The target was a DUF6950 domain-containing protein: MNRFRIVEATLARELAKPYAYGSADCFMLGCAFVDALTGSSLAGTYRGAYRTLAGAQRALRRRGHTSLVGFFAAELGQEPKGGAEARLGDLVILHLADGAEHVGVCLGARFVTKTERGRSDKGLADTIAAFHLG

The starting binder was a nanobody (VHH), numbered here sequentially along its chain: QVQLVESGGGLVQSGDSLRLSCTASGRPVSFSIMGWYRQAPGKRRELVADILLAVSINYADSVKGRFTISRDNTKDTVYLQMNSLKPEDTAVYYCNAWSLSEAKDYWGKGTQVTVSS

In silico complex, binder last:
Amino acid sequence: MNRFRIVEATLARELAKPYAYGSADCFMLGCAFVDALTGSSLAGTYRGAYRTLAGAQRALRRRGHTSLVGFFAAELGQEPKGGAEARLGDLVILHLADGAEHVGVCLGARFVTKTERGRSDKGLADTIAAFHLG
Amino acid sequence: QVQLVESGGGLVQSGDSLRLSCTASGRPVSFSIMGWYRQAPGKRRELVADILLAVSINYADSVKGRFTISRDNTKDTVYLQMNSLKPEDTAVYYCNAWSLSEAKDYWGKGTQVTVSS
């Protein structure tokens, strides 16, 4: 399956799920993309490890991280890059109006994440960091 | 060339329904997102509704429960069923389609919807 098909299939699967911390939130969306493009098991590792935002933050701190940028940099063994270097299927960290980091995926000029209110499409101006997958 | 052609706009009264259609024609392109934006005079263009990969639908809060988006992929056609129309829905409605493989937006020329009180 080529990269476009993997990205489409992963988006379809993850965006079909109702939002739920620890199973179908933006972090789990990011884990699904890392797994699909690198062959890892991040989604399995973290599924059910938290059920609230506060629980997610505690789980992150237990791993020695205070930010999603730091977590994914360590997990992927990459220094974060600017959003302008993101390519199709790359993981991105977004800063949304709620003031929080959100995990998303690059589709080119559009960056997609999910929130409790639904899918949110963002652009380069909202991007904090990008990580190459695959 | 890819063209997006809207139809179904018009003048209606508050409480009425309209159905917008948009069909893509010309060079075959696979669209991962299709949807509708609208722009009222003096305002920014805003998302009304879209469908990503036939599985993820977004609606603007102001239209939830009144508007329904649907897509017929066999015809490259997207529809917007607009029920319980309000004067605040008056705008030019633009069809939009996103090609993932080209990383490119396509836009229609727009169709006017006017809702009188």
């Amino acid at each position: 399956m080529n990269r476009f098909r993997i990205v489409e299939a992963t988006l379809a699967r993850e965006l079909a799920k109702p939002y739920a911390y620890g199973s179908a939130d933006c972090f789990m969306l990011g884990c699904a993309f890392v797994d699909a493009l690198t062959g890892s098991s991040l989604a399995g590792t973290y599924r059910g490890a938290y059920r609230t935002l506060a629980g997610a933050q505690r789980a992150l701190r237990r791993r020695g991280h205070t930010s999603l940028v730091g977590f994914f940099a360590a997990e992927l063994g990459q220094e974060p890059k600017g959003g302008a270097e993101a390519r199709l299927g790359d993981l991105v960290i977004l800063h949304l109006a709620d003031g929080a980091e959100h995990v998303g995926v690059c589709l080119g000029a559009r960056f997609v994440t999910k929130t409790e209110r639904g899918r949110s499409d963002k652009g380069l101006a909202d991007t904090i960091a990008a990580f190459h997958l695959g | 060339q890819v063209q997006l052609v809207e139809s179904g706009g018009g003048l209606v009264q508050s409480g009425d329904s309209l159905r917008l259609s948009c069909t893509a024609s010309g060079r075959p392109v696979s669209f991962s997102i299709m949807g509708w934006y609208r722009q009222a005079p003096g305002k920014r263009r805003e998302l009304v509704a879209d469908i990503l990969l036939a599985v993820s639908i977004n609606y603007a809060d102001s239209v939830k429960g009144r508007f329904t988006i649907s897509r017929d992929n066999t015809k490259d056609t997207v529809y917007l069923q607009m029920n319980s129309l309000k004067p605040e829905d008056t705008a030019v409605y633009y069809c939009n389609a996103w090609s993932l493989s080209e990383a490119k937006d396509y836009w229609g020329k727009g169709t006017q919807v006017t809702v009188s009180s």

All structures and outcomes were predicted by a model rather than measured, and real binding may differ.

The first design, L52Q in CDR2 of the binder, ranked far lower than the starting sequence, which remained the baseline. L52 had rested against target L15 and R119, whereas with glutamine the model could not place the binder reliably. Leucine suits a surface formed by another leucine and the aliphatic stem of an arginine. A polar amide in the same space probably gave up that hydrophobic contact without finding a hydrogen-bond partner.

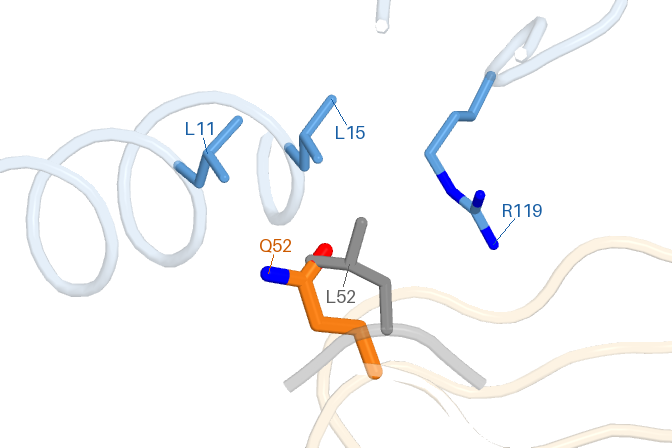
L52Q overlaid on the baseline pose, with the old side chain in gray, the new one in orange and target L11, L15 and R119 in blue. Dashes in these pictures mark polar contacts in a single prediction; only those that persist from model to model count as bonds in the text.

N58Y, also in CDR2, was strongly disfavored by the calculation and was not retained. Binder N58 had lain against target R119 and hydrogen-bonded to its backbone, but the tyrosine design had no well-defined binding mode. A bond to the main chain demands a particular distance and angle, which the short amide could meet and a long, rigid aromatic side chain probably could not.

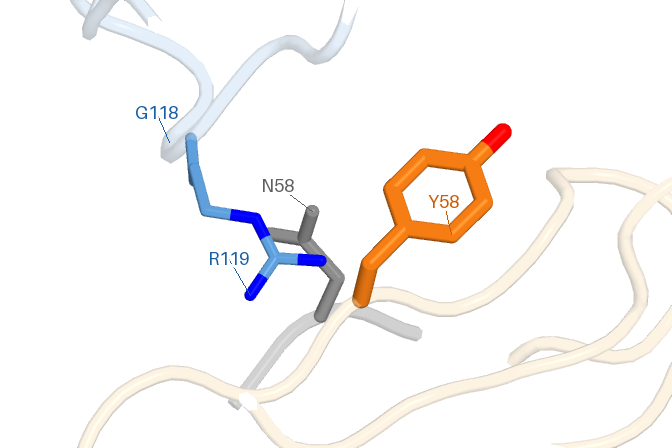
The binder mutation N58Y beside target G118 and R119.

In CDR3, D105M ranked about level with the baseline, which was kept. Binder D105 had formed a salt bridge with target R110, while methionine made no persistent contact with the target. R110 also lost its hydrogen bond to binder N96 and its contact with binder W98. That these losses cost so little suggested that the starting design did not depend heavily on this group of interactions.

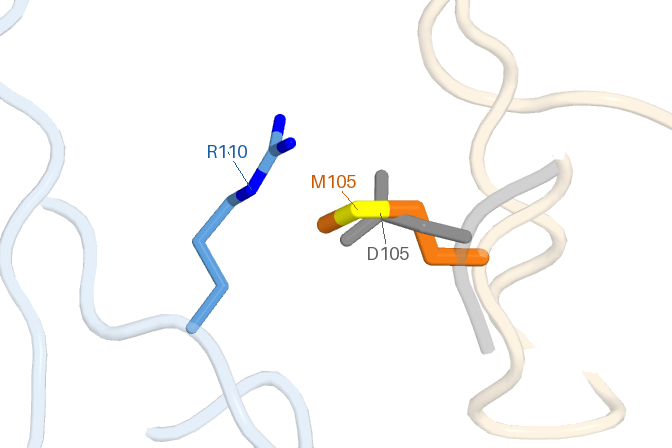
The binder mutation D105M beside target R110.

The CDR2 mutation V55I was inferior by the score and was dropped. Valine had contacted A12 on the target helix. Isoleucine, larger by a methylene group, reached both A12 and A16, and binder L100 gained a contact with target F4. The contacts did not explain the decline, but they showed that touching more of the target did not necessarily make a better design.

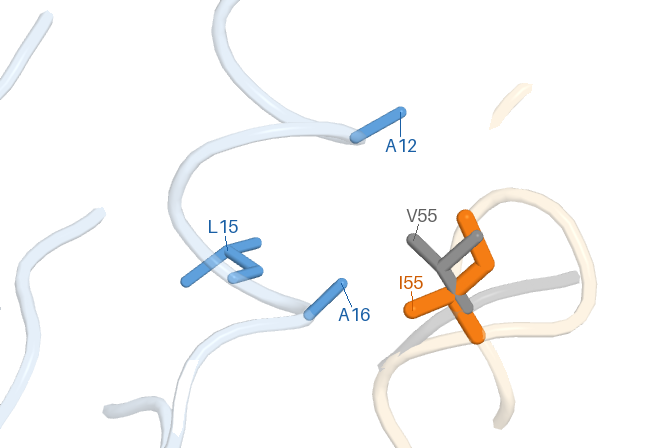
The binder mutation V55I with target A12, L15 and A16.

N96S, at the base of CDR3, was neither favored nor disfavored, and asparagine was retained. Binder N96 had hydrogen-bonded to target R110. The shorter serine had no lasting contact with the target, while binder L100 picked up one with target V7. As with D105M, the hydrogen bond from position 96 appeared dispensable.

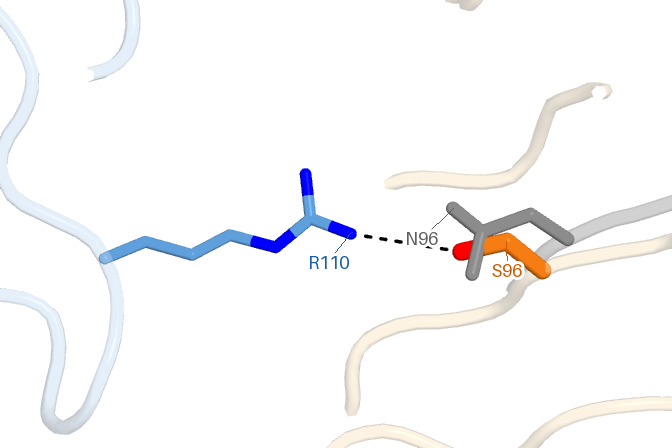
The binder mutation N96S near target R110.

The calculation strongly disfavored S32Y in CDR1, leaving the baseline unchanged. Binder S32 had formed a hydrogen bond with E8 on the target helix, and after the mutation no dependable arrangement of the complex emerged. Tyrosine also carries a hydroxyl, but holds it much farther from the backbone. The ring was probably too bulky for a site where serine already reached the carboxylate.

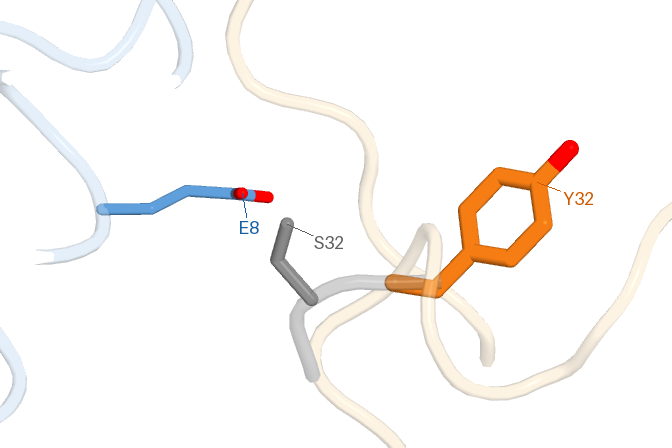
The binder mutation S32Y overlaid on the baseline pose, with target E8.

S101F in CDR3 left the ranking essentially unchanged and was not carried forward. Serine had only grazed target F4, whereas phenylalanine packed against it, and binder V55 gained a contact with target A16. Pairing aromatic rings is chemically reasonable, but covering F4 in this way brought no net benefit.

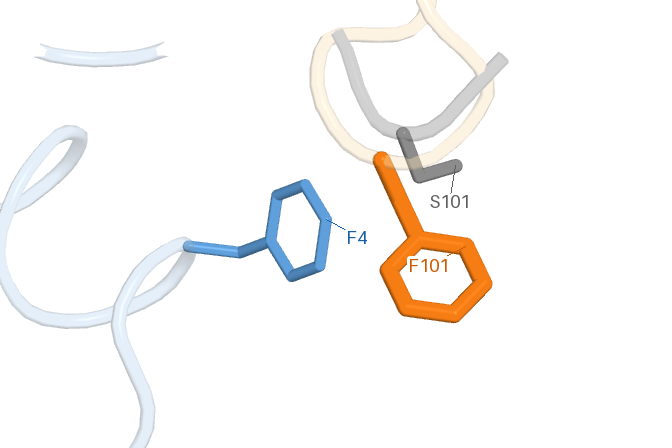
The binder mutation S101F beside target F4.

At the neighboring CDR3 position, L100Q was far inferior by the score and was discarded. Binder L100 had bridged target E8 on the helix and the loop residues L88 and L107. With glutamine, the placement of the binder became uncertain. The result resembled that of L52Q and suggested that this largely hydrophobic patch could not repay the cost of stripping water from an amide.

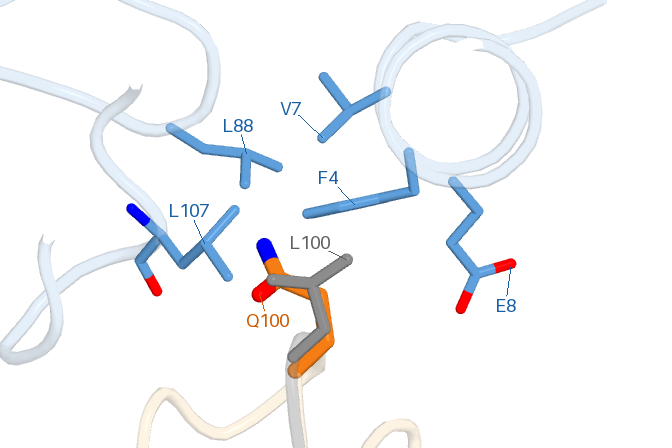
The binder mutation L100Q overlaid on the baseline pose, among target F4, V7, E8, L88 and L107.

D50V in CDR2 ranked far lower, so the starting sequence was still the baseline. Binder D50 had made a salt bridge with target R119 while lying close to the negatively charged target D121. The valine design could not be positioned with confidence. Any relief from repulsion by D121 was apparently outweighed by the loss of a charged partner for R119, the residue on which binder L52, S56 and N58 also converged.

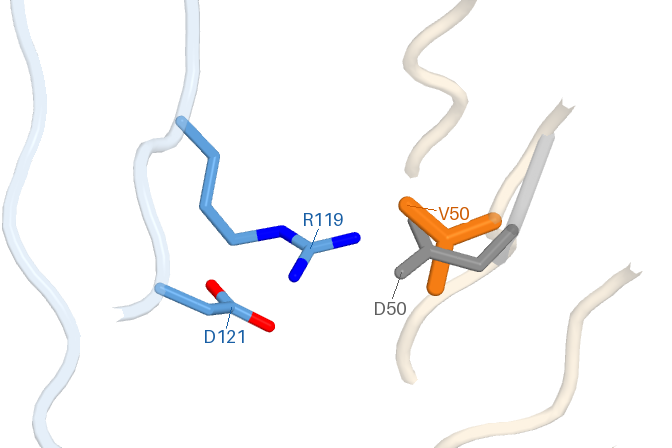
The binder mutation D50V overlaid on the baseline pose, with target R119 and D121.

A103Q in CDR3 was favored by the calculation and became the new baseline. Alanine had made only marginal contact with target L107 and G108. Glutamine lay against G108 and hydrogen-bonded to the backbone of L107 and A109. Its amide can both donate and accept hydrogen bonds, which suits a loop with accessible main-chain groups and probably accounted for the gain. The improvement came despite the loss of the hydrogen bond between binder N96 and target R110 and of the contact between binder W98 and target A109.

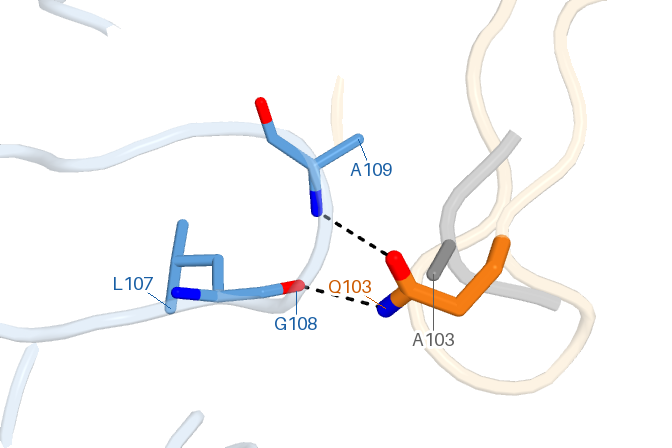
The binder mutation A103Q with target L107, G108 and A109.

Added to the A103Q baseline, S32N in CDR1 ranked lower and was not kept. Asparagine hydrogen-bonded to target E8, as serine had, and binder L52 gained a contact with target L11, so no lost interaction accounted for the result. Taken with S32Y, it suggested limited room at this position, with a moderate enlargement costing less than a large one.

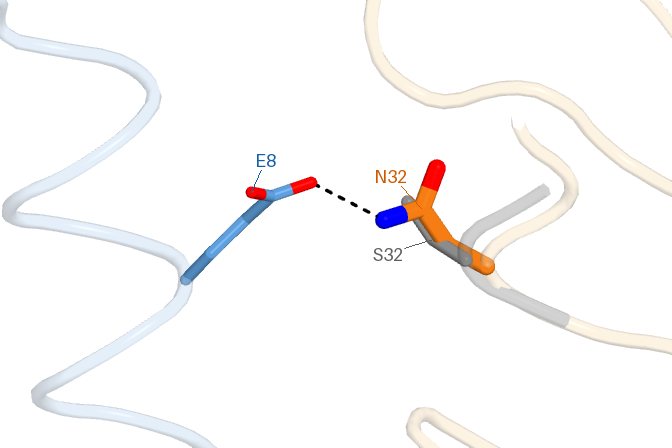
The binder mutation S32N beside target E8.

The CDR3 mutation S101R was superior by the score and joined A103Q in the baseline. Arginine lay against target F4, which serine had scarcely reached. That contact alone was an insufficient explanation, because phenylalanine had also made it without benefit, although in the starting background. A flexible chain with a water-compatible tip may have suited the site better than a rigid hydrophobic ring. No salt bridge was seen for the arginine, and the cause of the gain remained uncertain.

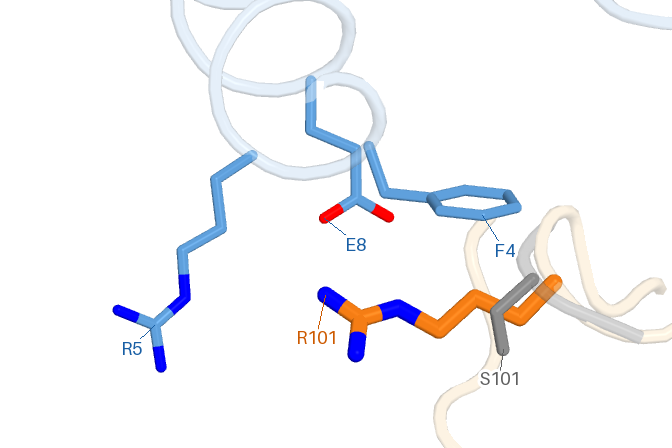
The binder mutation S101R with target F4, R5 and E8.

D50W in CDR2 was heavily disfavored relative to the double mutant, and aspartate was retained. The mutation removed the salt bridge to target R119 along with the like-charge pairing near target D121, and the model found no convincing pose. The indole may have crowded the site, but the much smaller valine had also ranked far lower. Loss of the carboxylate was therefore the simplest explanation for both results.

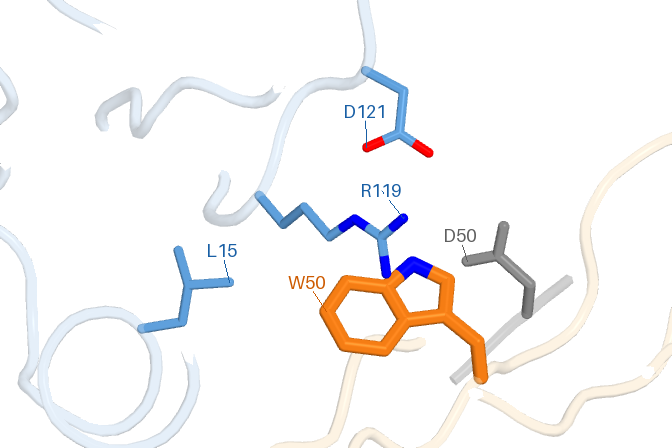
The binder mutation D50W with target L15, R119 and D121.

I33Q in CDR1 ranked higher and was carried forward with S101R and A103Q. Isoleucine had made a nonpolar contact with target R110, whereas glutamine hydrogen-bonded to it. An amide oxygen is a good acceptor for a guanidinium group and was plausibly the better match. CDR2 also gained contacts relative to the preceding baseline, between binder V55 and target L15 and A16 and between binder S56 and target R119. Part of the benefit may thus have come from closer seating of that loop.

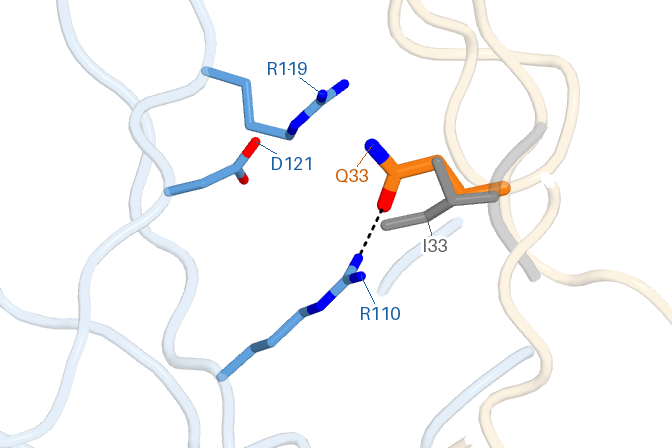
The binder mutation I33Q with target R110, R119 and D121.

L100I in CDR3 was about equal to the triple mutant by the score, and the baseline kept its leucine. In this background, binder L100 had contacted target F4, E8, L88 and L107, of which isoleucine retained F4 and L107. Set against the steep decline with L100Q, this suggested that hydrophobic character mattered more here than the exact branching of the side chain.

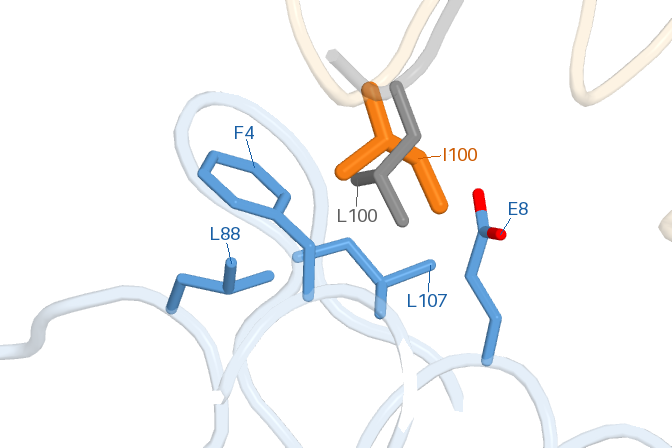
The binder mutation L100I among target F4, E8, L88 and L107.

The best design overall combined I33Q, S101R and A103Q. It ranked far higher than the starting nanobody, and its interface was predicted with confidence.

Its sequence was: QVQLVESGGGLVQSGDSLRLSCTASGRPVSFSQMGWYRQAPGKRRELVADILLAVSINYADSVKGRFTISRDNTKDTVYLQMNSLKPEDTAVYYCNAWSLREQKDYWGKGTQVTVSS

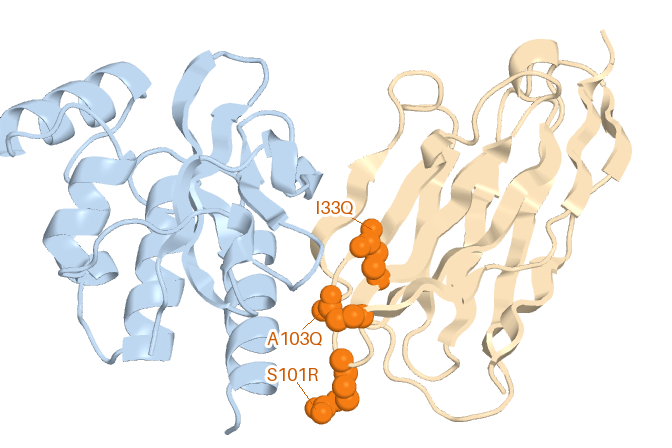
The final complex, with the target in pale blue, the binder in pale orange and the side chains introduced by I33Q, S101R and A103Q as orange spheres.

Taken together, the predictions favored a binder that surrounded target R119 and covered the adjacent helix with CDR2. This called for a carboxylate at binder position 50, despite the nearby target D121, a hydrophobic side chain at 52 against target L15, and a short amide at 58 to meet the R119 backbone. Valine was preferred to isoleucine at 55. Binder L53 on the helix and S56 on R119 also belonged to the final interface, as did W98 on target L107 and R110, but none of these was varied.

In CDR1, the calculation favored a small hydrogen-bonding residue at 32, facing target E8, and glutamine at 33, facing target R110. In CDR3 it favored leucine or isoleucine at 100 against target F4 and L107, and glutamine at 103 to reach the backbone of the target loop from L107 to A109. Arginine was preferred at 101, although in the final complex it lay near the like-charged target R5. Binder N96 and D105 each tolerated the replacement tested. The changes that the predictions most strongly disfavored, and so the ones to avoid, were a polar amide in place of leucine at 52 or 100, a bulky aromatic at 32 or 58, and a hydrophobic residue in place of the acid at 50.